# Mutating a minibinder against the Htaa protein

This site on the Htaa protein, from an unclassified Microbacterium, mixes greasy side chains with acidic and basic ones, many of them on loops. A binder has to cover the nonpolar surface without stranding charges or backbone groups away from water. Every structure and outcome here is computed, and none is measured.

The target sequence, possibly a single domain: MTPRADQSVPVSDSAARASLAWAVKPSFWSYVLDAGGSITAVGSAEIVGAEVRFPTVAPPAAGGATNRRSFVGGVIFDAHHGALRAAVFDPALEESSTGTTLTARLGIHDVERVALADIDPRTLSATLRLEGAMLFDFRYAPGTELAPVRLV

The starting 87-residue minibinder: SEEEEEPLTEEELRRLRRIAKRLGREIDRFIERHRRAGIRITQEEFDELVYRVLRKANSYMRRYRRALRYLIDQGAYRIAKYNAELQ

Here is the predicted structure of the unmutated complex.
Amino acid sequence: MTPRADQSVPVSDSAARASLAWAVKPSFWSYVLDAGGSITAVGSAEIVGAEVRFPTVAPPAAGGATNRRSFVGGVIFDAHHGALRAAVFDPALEESSTGTTLTARLGIHDVERVALADIDPRTLSATLRLEGAMLFDFRYAPGTELAPVRLV
Amino acid sequence: SEEEEEPLTEEELRRLRRIAKRLGREIDRFIERHRRAGIRITQEEFDELVYRVLRKANSYMRRYRRALRYLIDQGAYRIAKYNAELQ
């Protein structure tokens, strides 16, 4: 009787099933491609235009909390025959006392999640966190603006 | 991933120890400077300090990712402890 009437829970099926669309960092895309590298979608993720789309994963079994939106699939950026490699797997949007954070695993077999970016909950703009700079081998400083996330 | 399964070479371990020592020294100086002023260390200041040190290790990041994360976490813990002691 209750979850659909609660404003702290998504009120529509389309919002609950939305994919995460994220271009990561457009200039990084260009750099990889200009270097003759590749950008590859993995698993259920899909490259659509200049964005990666990560499907929504089934609701978490633990608690059914509304503070985390989980997605599935990955993207791998590879240049210079593997010398430059950045990977994002299974991203999630997580709420905490400090705000909204985009998290992900940086390798397909990694267990631990990395807090990639702070997300402005109104504009969905993404700002790189220190831990997230590992994604780019610290080529970009914390505070660097990344592509905004979208729910599509 | 394959990166996590390969053991680090002795040279790679030596480089990690150098990074850890430099980060430790920079954090020591940073804490002492702020302690003299009686002020908190902000997250932005900590992030910039760590980035400055780790930027120089750029060519080894992927191989060292787990170890670097551990060093970042240890540094963050030291800063949190300092801020809590400051009152």

Each trial makes one mutation in the working design, the best binder so far. That is initially the starting sequence, which cannot be placed reliably on the target.

## Trial 1: Tyr51His

Binder Tyr51, in helix 2, has no assignable contacts yet. Against the working design, Tyr51His likely loses on binding. The smaller, more polar ring leaves the placement uncertain, so no contact explains the loss.

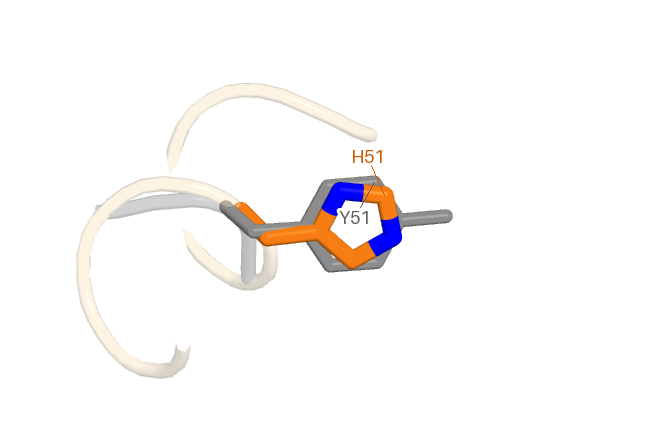
Tyr51His, the old binder overlaid on the new pose, with the old side chain gray, the new orange, and no target residue (blue elsewhere) near enough to draw. Throughout, dashed lines are the polar contacts of just the one model drawn; the description keeps to bonds found in a majority of the models.

## Trial 2: Glu4Ala

Binder Glu4 lies in the N-terminal loop, with no known partner. Glu4Ala produces essentially unaltered predicted binding. The alanine makes no consistent contact with the target, and the mutation is not kept.

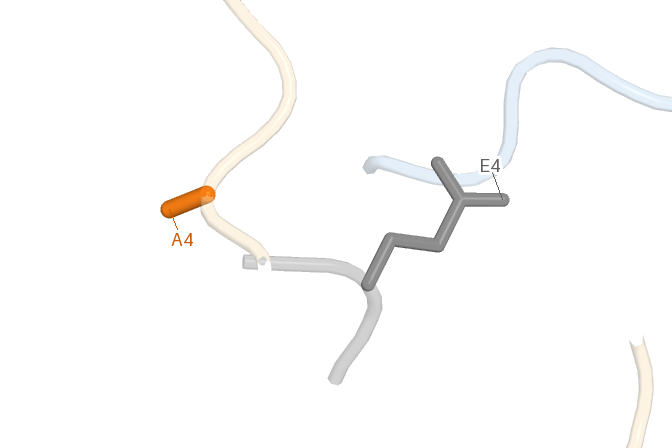
Glu4Ala, the old binder overlaid on the new pose, with no target residue nearby.

## Trial 3: Arg69Asn

Binder Arg69 sits in helix 3, its partners also undefined. The Arg69Asn variant is expected to associate less readily than the working design. Replacing the charge with a short polar amide still gives no dependable pose.

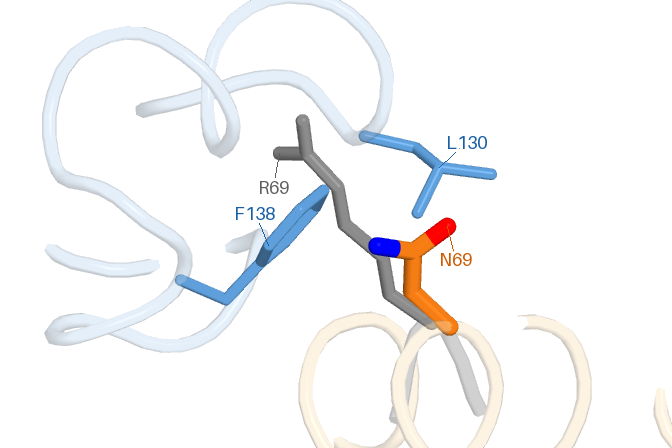
Arg69Asn, the old binder overlaid on the new pose, with target Leu130 and Phe138.

## Trial 4: Leu54Arg

Binder Leu54, in helix 2, likewise has no established contacts. With Leu54Arg, predicted association is disfavored. The complex remains ill-defined, so I cannot tie the cost of the added charge to any neighbor.

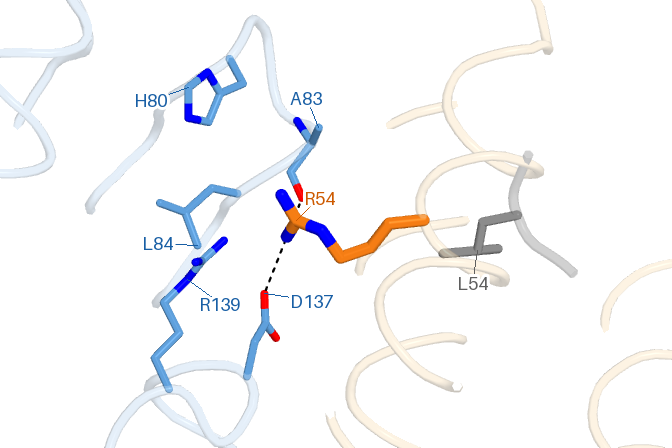
Leu54Arg, the old binder overlaid on the new pose, with target His80, Ala83, Leu84, Asp137 and Arg139.

## Trial 5: Arg69Leu

Binder Arg69, still without defined partners, now becomes leucine. Arg69Leu likely wins on binding by a wide margin and becomes the working design. A credible pose appears, with Leu69 against target Val114, Glu131 and Met134. I infer that leucine covers this largely nonpolar patch without the cost of stripping water from arginine or asparagine.

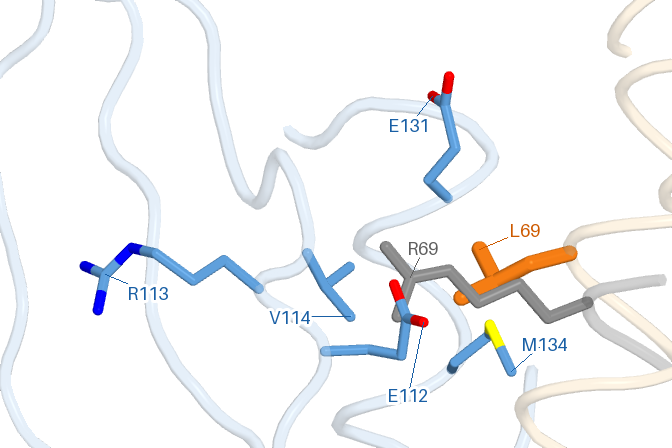
Arg69Leu with target Glu112, Arg113, Val114, Glu131 and Met134.

## Trial 6: Arg29Glu

Binder Arg29, in helix 1, has no persistent contact with the target. Arg29Glu produces tighter predicted binding and is carried forward. Glu29 finds no steady partner either, so contacts do not explain the gain. Reducing the binder's positive charge might help indirectly.

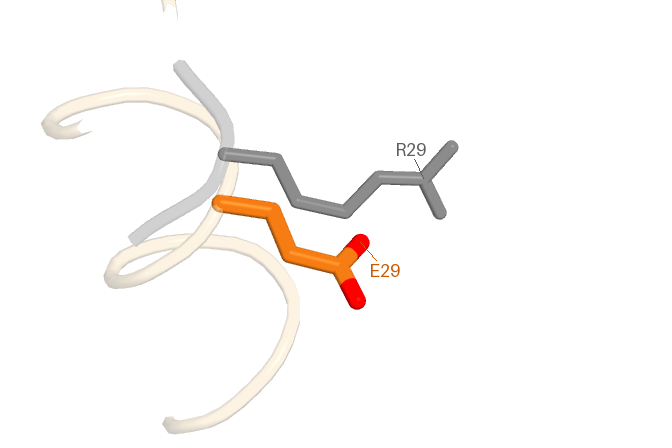
Arg29Glu, with no target residue nearby.

## Trial 7: Tyr51His

In the working design's pose, binder Tyr51 hydrogen-bonds to the backbone of target Phe138 and lies against Phe138, Tyr140, Ala141 and Pro142. The histidine variant is expected to associate far less readily. The reliable pose disappears, perhaps because the smaller ring cannot span this loop.

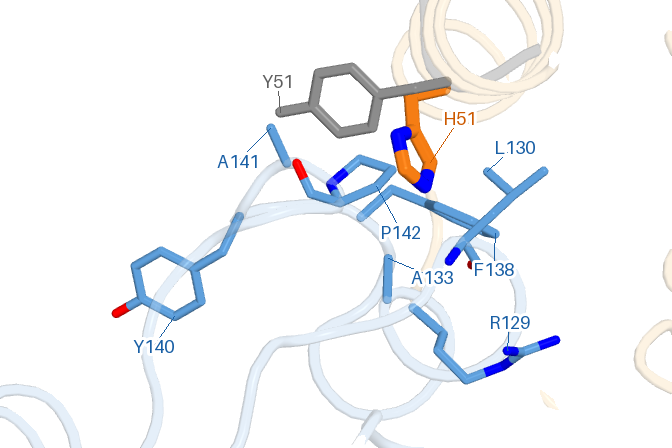
Tyr51His overlaid on the earlier pose, with target Arg129, Leu130, Ala133, Phe138, Tyr140, Ala141 and Pro142.

## Trial 8: Arg55Asn

Binder Arg55, in helix 2, hydrogen-bonds to the backbone of target Phe138 and Arg139. With Arg55Asn, predicted association is strongly disfavored. The binder loses its defined placement. Asparagine can donate hydrogen bonds, but is probably too short to deliver them here.

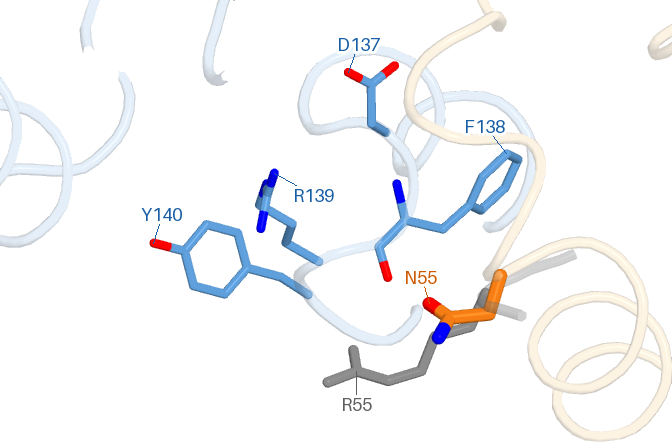
Arg55Asn overlaid on the earlier pose, with target Asp137, Phe138, Arg139 and Tyr140.

## Trial 9: Leu69Arg

Binder Leu69 rests on target Val114, Glu131 and Met134. Reverting it to arginine likely loses heavily on binding. Arg69 still touches Met134 and hydrogen-bonds to the target's Arg113 backbone, but gives up the other packing, while binder Arg65 loses its salt bridge to target Asp110. The new hydrogen bond seems a poor trade for that fit.

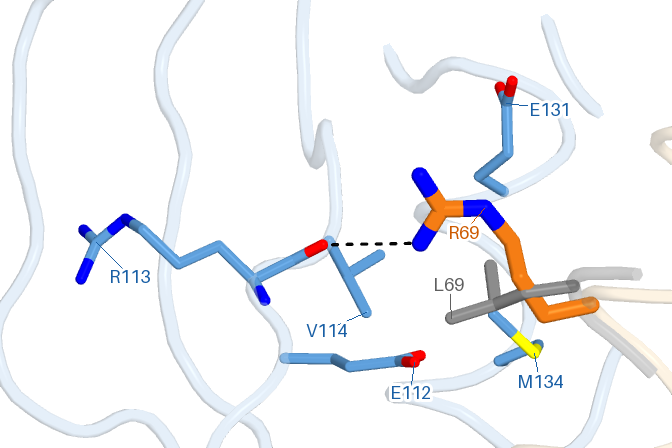
Leu69Arg with target Glu112, Arg113, Val114, Glu131 and Met134.

## Trial 10: Tyr51Asn

Binder Tyr51, lying along the target loop from Phe138 to Pro142, now becomes asparagine. The result is much weaker predicted binding. No trustworthy pose remains, suggesting that a small hydrogen-bonding group cannot replace the ring's surface and reach.

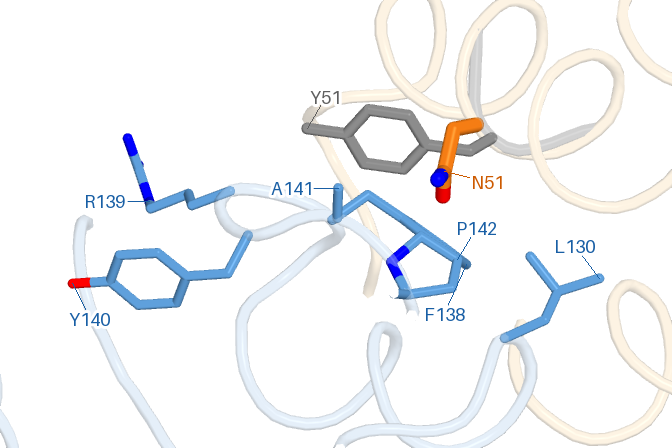
Tyr51Asn overlaid on the earlier pose, with target Leu130 and Phe138 through Pro142.

## Trial 11: Arg55Met

Methionine replaces binder Arg55, the partner of the target's Phe138 and Arg139 backbone. This variant is expected to associate much less readily, and its placement becomes uncertain. Methionine has length but no donor, and asparagine had a donor but little length. The position apparently needs both, and perhaps the charge too.

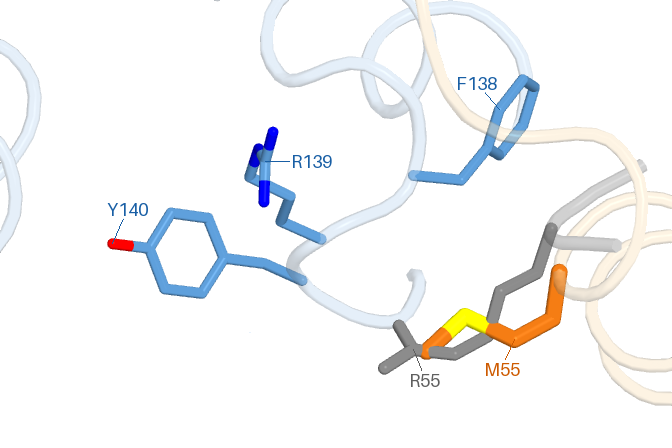
Arg55Met with target Phe138, Arg139 and Tyr140.

## Trial 12: Ser1Gly

Binder Ser1, at the N-terminus, makes no lasting target contact. With Ser1Gly, predicted association is on par with the working design. Glycine stays uninvolved too, as expected away from the interface, and is not adopted.

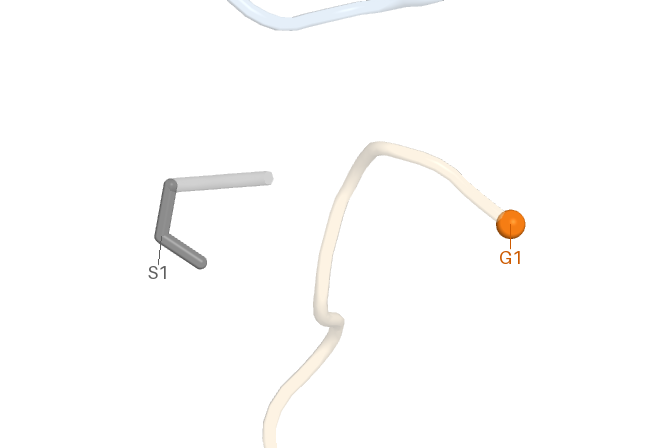
Ser1Gly, the old binder overlaid on the new pose, with no target residue nearby.

## Trial 13: Tyr51Val

Valine takes the place of binder Tyr51, which both covers target Phe138 and bonds to its backbone. Tyr51Val likely loses badly on binding. The pose is no longer dependable, so a small hydrophobic group appears insufficient.

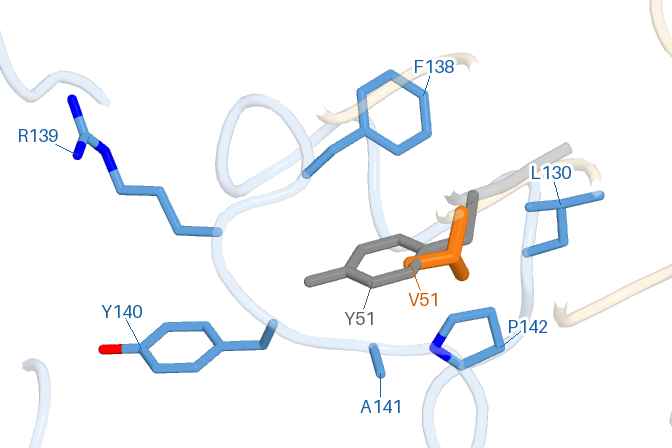
Tyr51Val overlaid on the earlier pose, with target Leu130 and Phe138 through Pro142.

## Trial 14: Tyr51Lys

Binder Tyr51, packed against the same target loop, becomes lysine. This produces far weaker predicted binding, again without a settled pose. Lysine has reach and a donor but no flat face. Together, the substitutions suggest that the loop prefers a large aromatic ring.

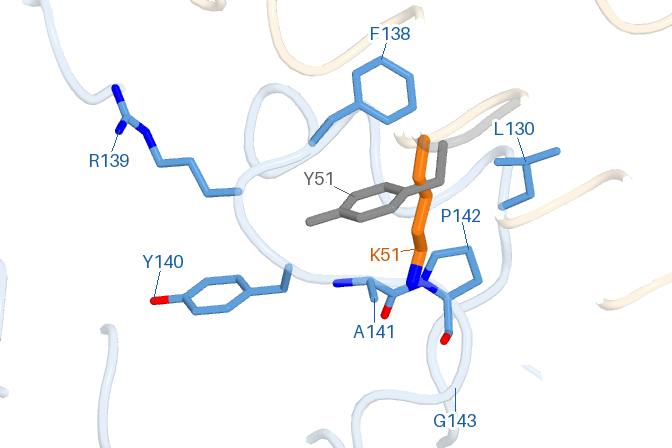
Tyr51Lys overlaid on the earlier pose, with target Leu130 and Phe138 through Gly143.

## Trial 15: Tyr60Pro

Binder Tyr60, in the loop between helices 2 and 3, has no regular target partner. The Tyr60Pro variant is expected to associate far more readily and becomes the working design. Pro60 only grazes target Ala83 and Asp137, but binder Met61 gains a backbone hydrogen bond to Asp137. Proline restricts backbone rotation, so it may hold the loop in a shape suited to that bond.

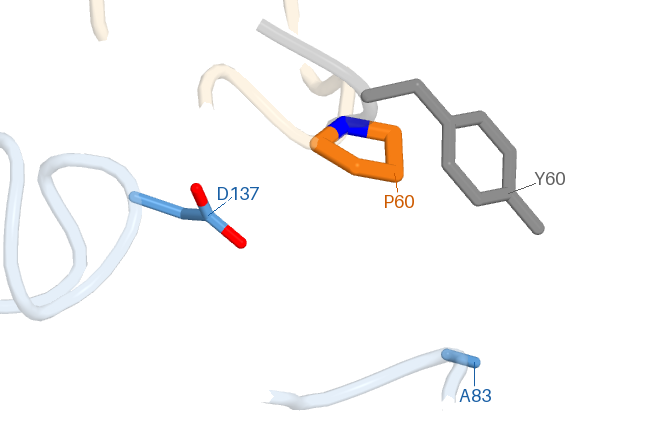
Tyr60Pro with target Ala83 and Asp137.

## Trial 16: Arg65Val

Binder Arg65, in helix 3, lies against target Leu106 and Met134 and forms a salt bridge with Asp110. With Arg65Val, predicted association is about level, and the arginine stays. Valine keeps the packing but not the salt bridge. Binder Met61 gains contact with target Met134, while binder Tyr51 loses its hydrogen bond to target Phe138. The extra packing may offset the polar losses.

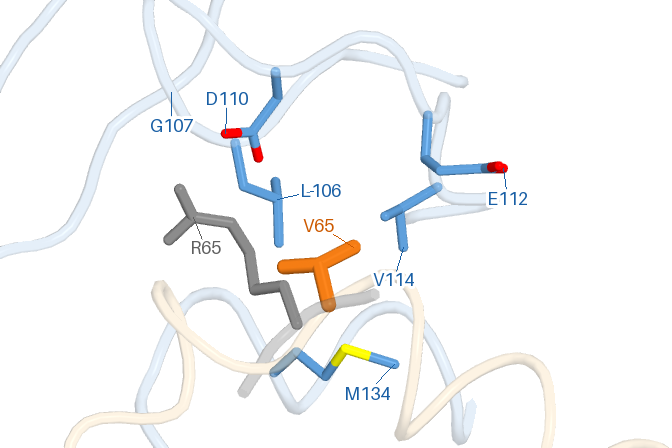
Arg65Val with target Leu106, Gly107, Asp110, Glu112, Val114 and Met134.

## Trial 17: Arg66Tyr

Binder Arg66, in helix 3, forms a salt bridge with target Glu112. Arg66Tyr likely loses a great deal on binding. Tyrosine hydrogen-bonds to target Asp110 and touches both acids, but cannot balance their charge. Binder Tyr51 again loses its hydrogen bond, but Arg65Val tolerated that, so I suspect the missing salt bridge.

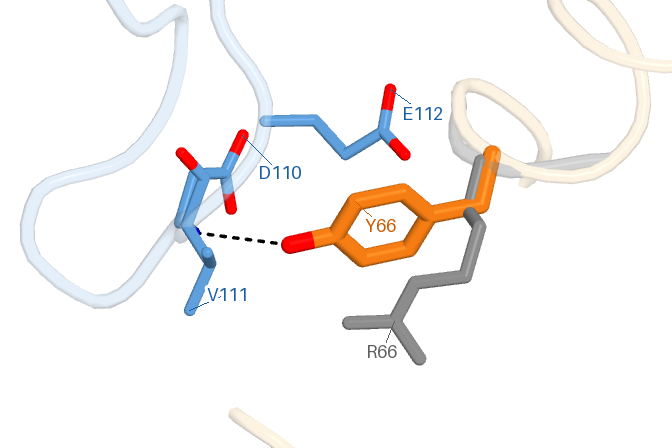
Arg66Tyr with target Asp110, Val111 and Glu112.

## Trial 18: Leu54Val

Binder Leu54 now leans on target Phe138. Leu54Val produces much weaker predicted binding. Yet valine still touches Phe138, binder Leu68 joins it, and binder Arg62 gains a backbone hydrogen bond to target Asp137. These contacts do not explain the loss, though a shorter, beta-branched residue may fit less snugly and suit the helix less well.

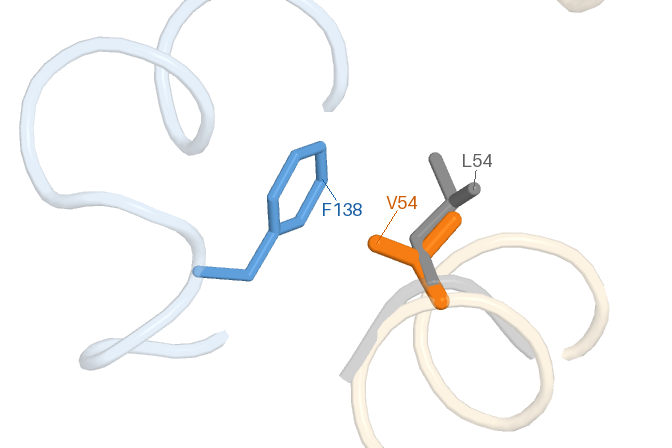
Leu54Val with target Phe138.

## The resulting design

The best design carries Arg29Glu, Tyr60Pro and Arg69Leu. It is predicted to bind far better than the starting sequence, with a confidently modelled interface.

Its sequence: SEEEEEPLTEEELRRLRRIAKRLGREIDEFIERHRRAGIRITQEEFDELVYRVLRKANSPMRRYRRALLYLIDQGAYRIAKYNAELQ

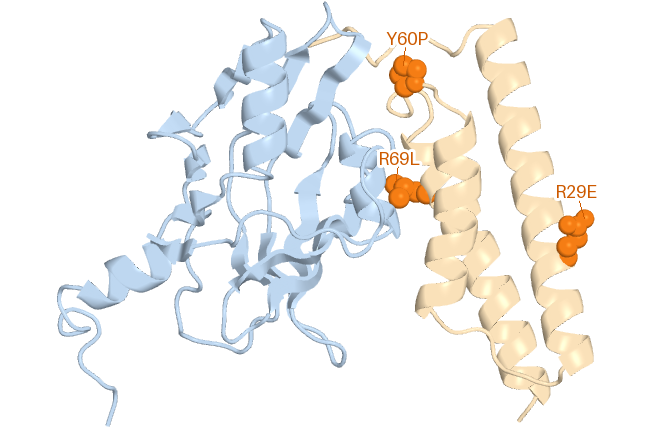
The final complex, with the target pale blue, the binder pale orange and the side chains changed from the start as orange spheres.

## What this target wants

The predictions favor a binder that grips the target loop around Phe138 with helix 2. That calls for tyrosine at binder position 51, arginine at 55 to reach the target backbone, and leucine at 54 against the Phe138 ring. On helix 3, they favor leucine at 69 over target Val114 and Met134, and a positive charge at 66 facing target Glu112. Position 65 accepts arginine or valine, both of which cover target Leu106 and Met134.

Between the helices, proline at 60 is favored, apparently because it helps binder Met61 bond to target Asp137. Glutamate at 29 helps for reasons the contacts do not reveal. Binder Asp47, Val50 and Ile72 surround target Leu130, and binder Arg62 bonds to the target's Gly82 backbone while sitting near the like-charged Arg85, but none of these was varied.

The predictions argue against smaller or nonaromatic residues at binder position 51, valine or arginine at 54, short or nonpolar side chains at 55, tyrosine at 66, and polar or charged residues at 69.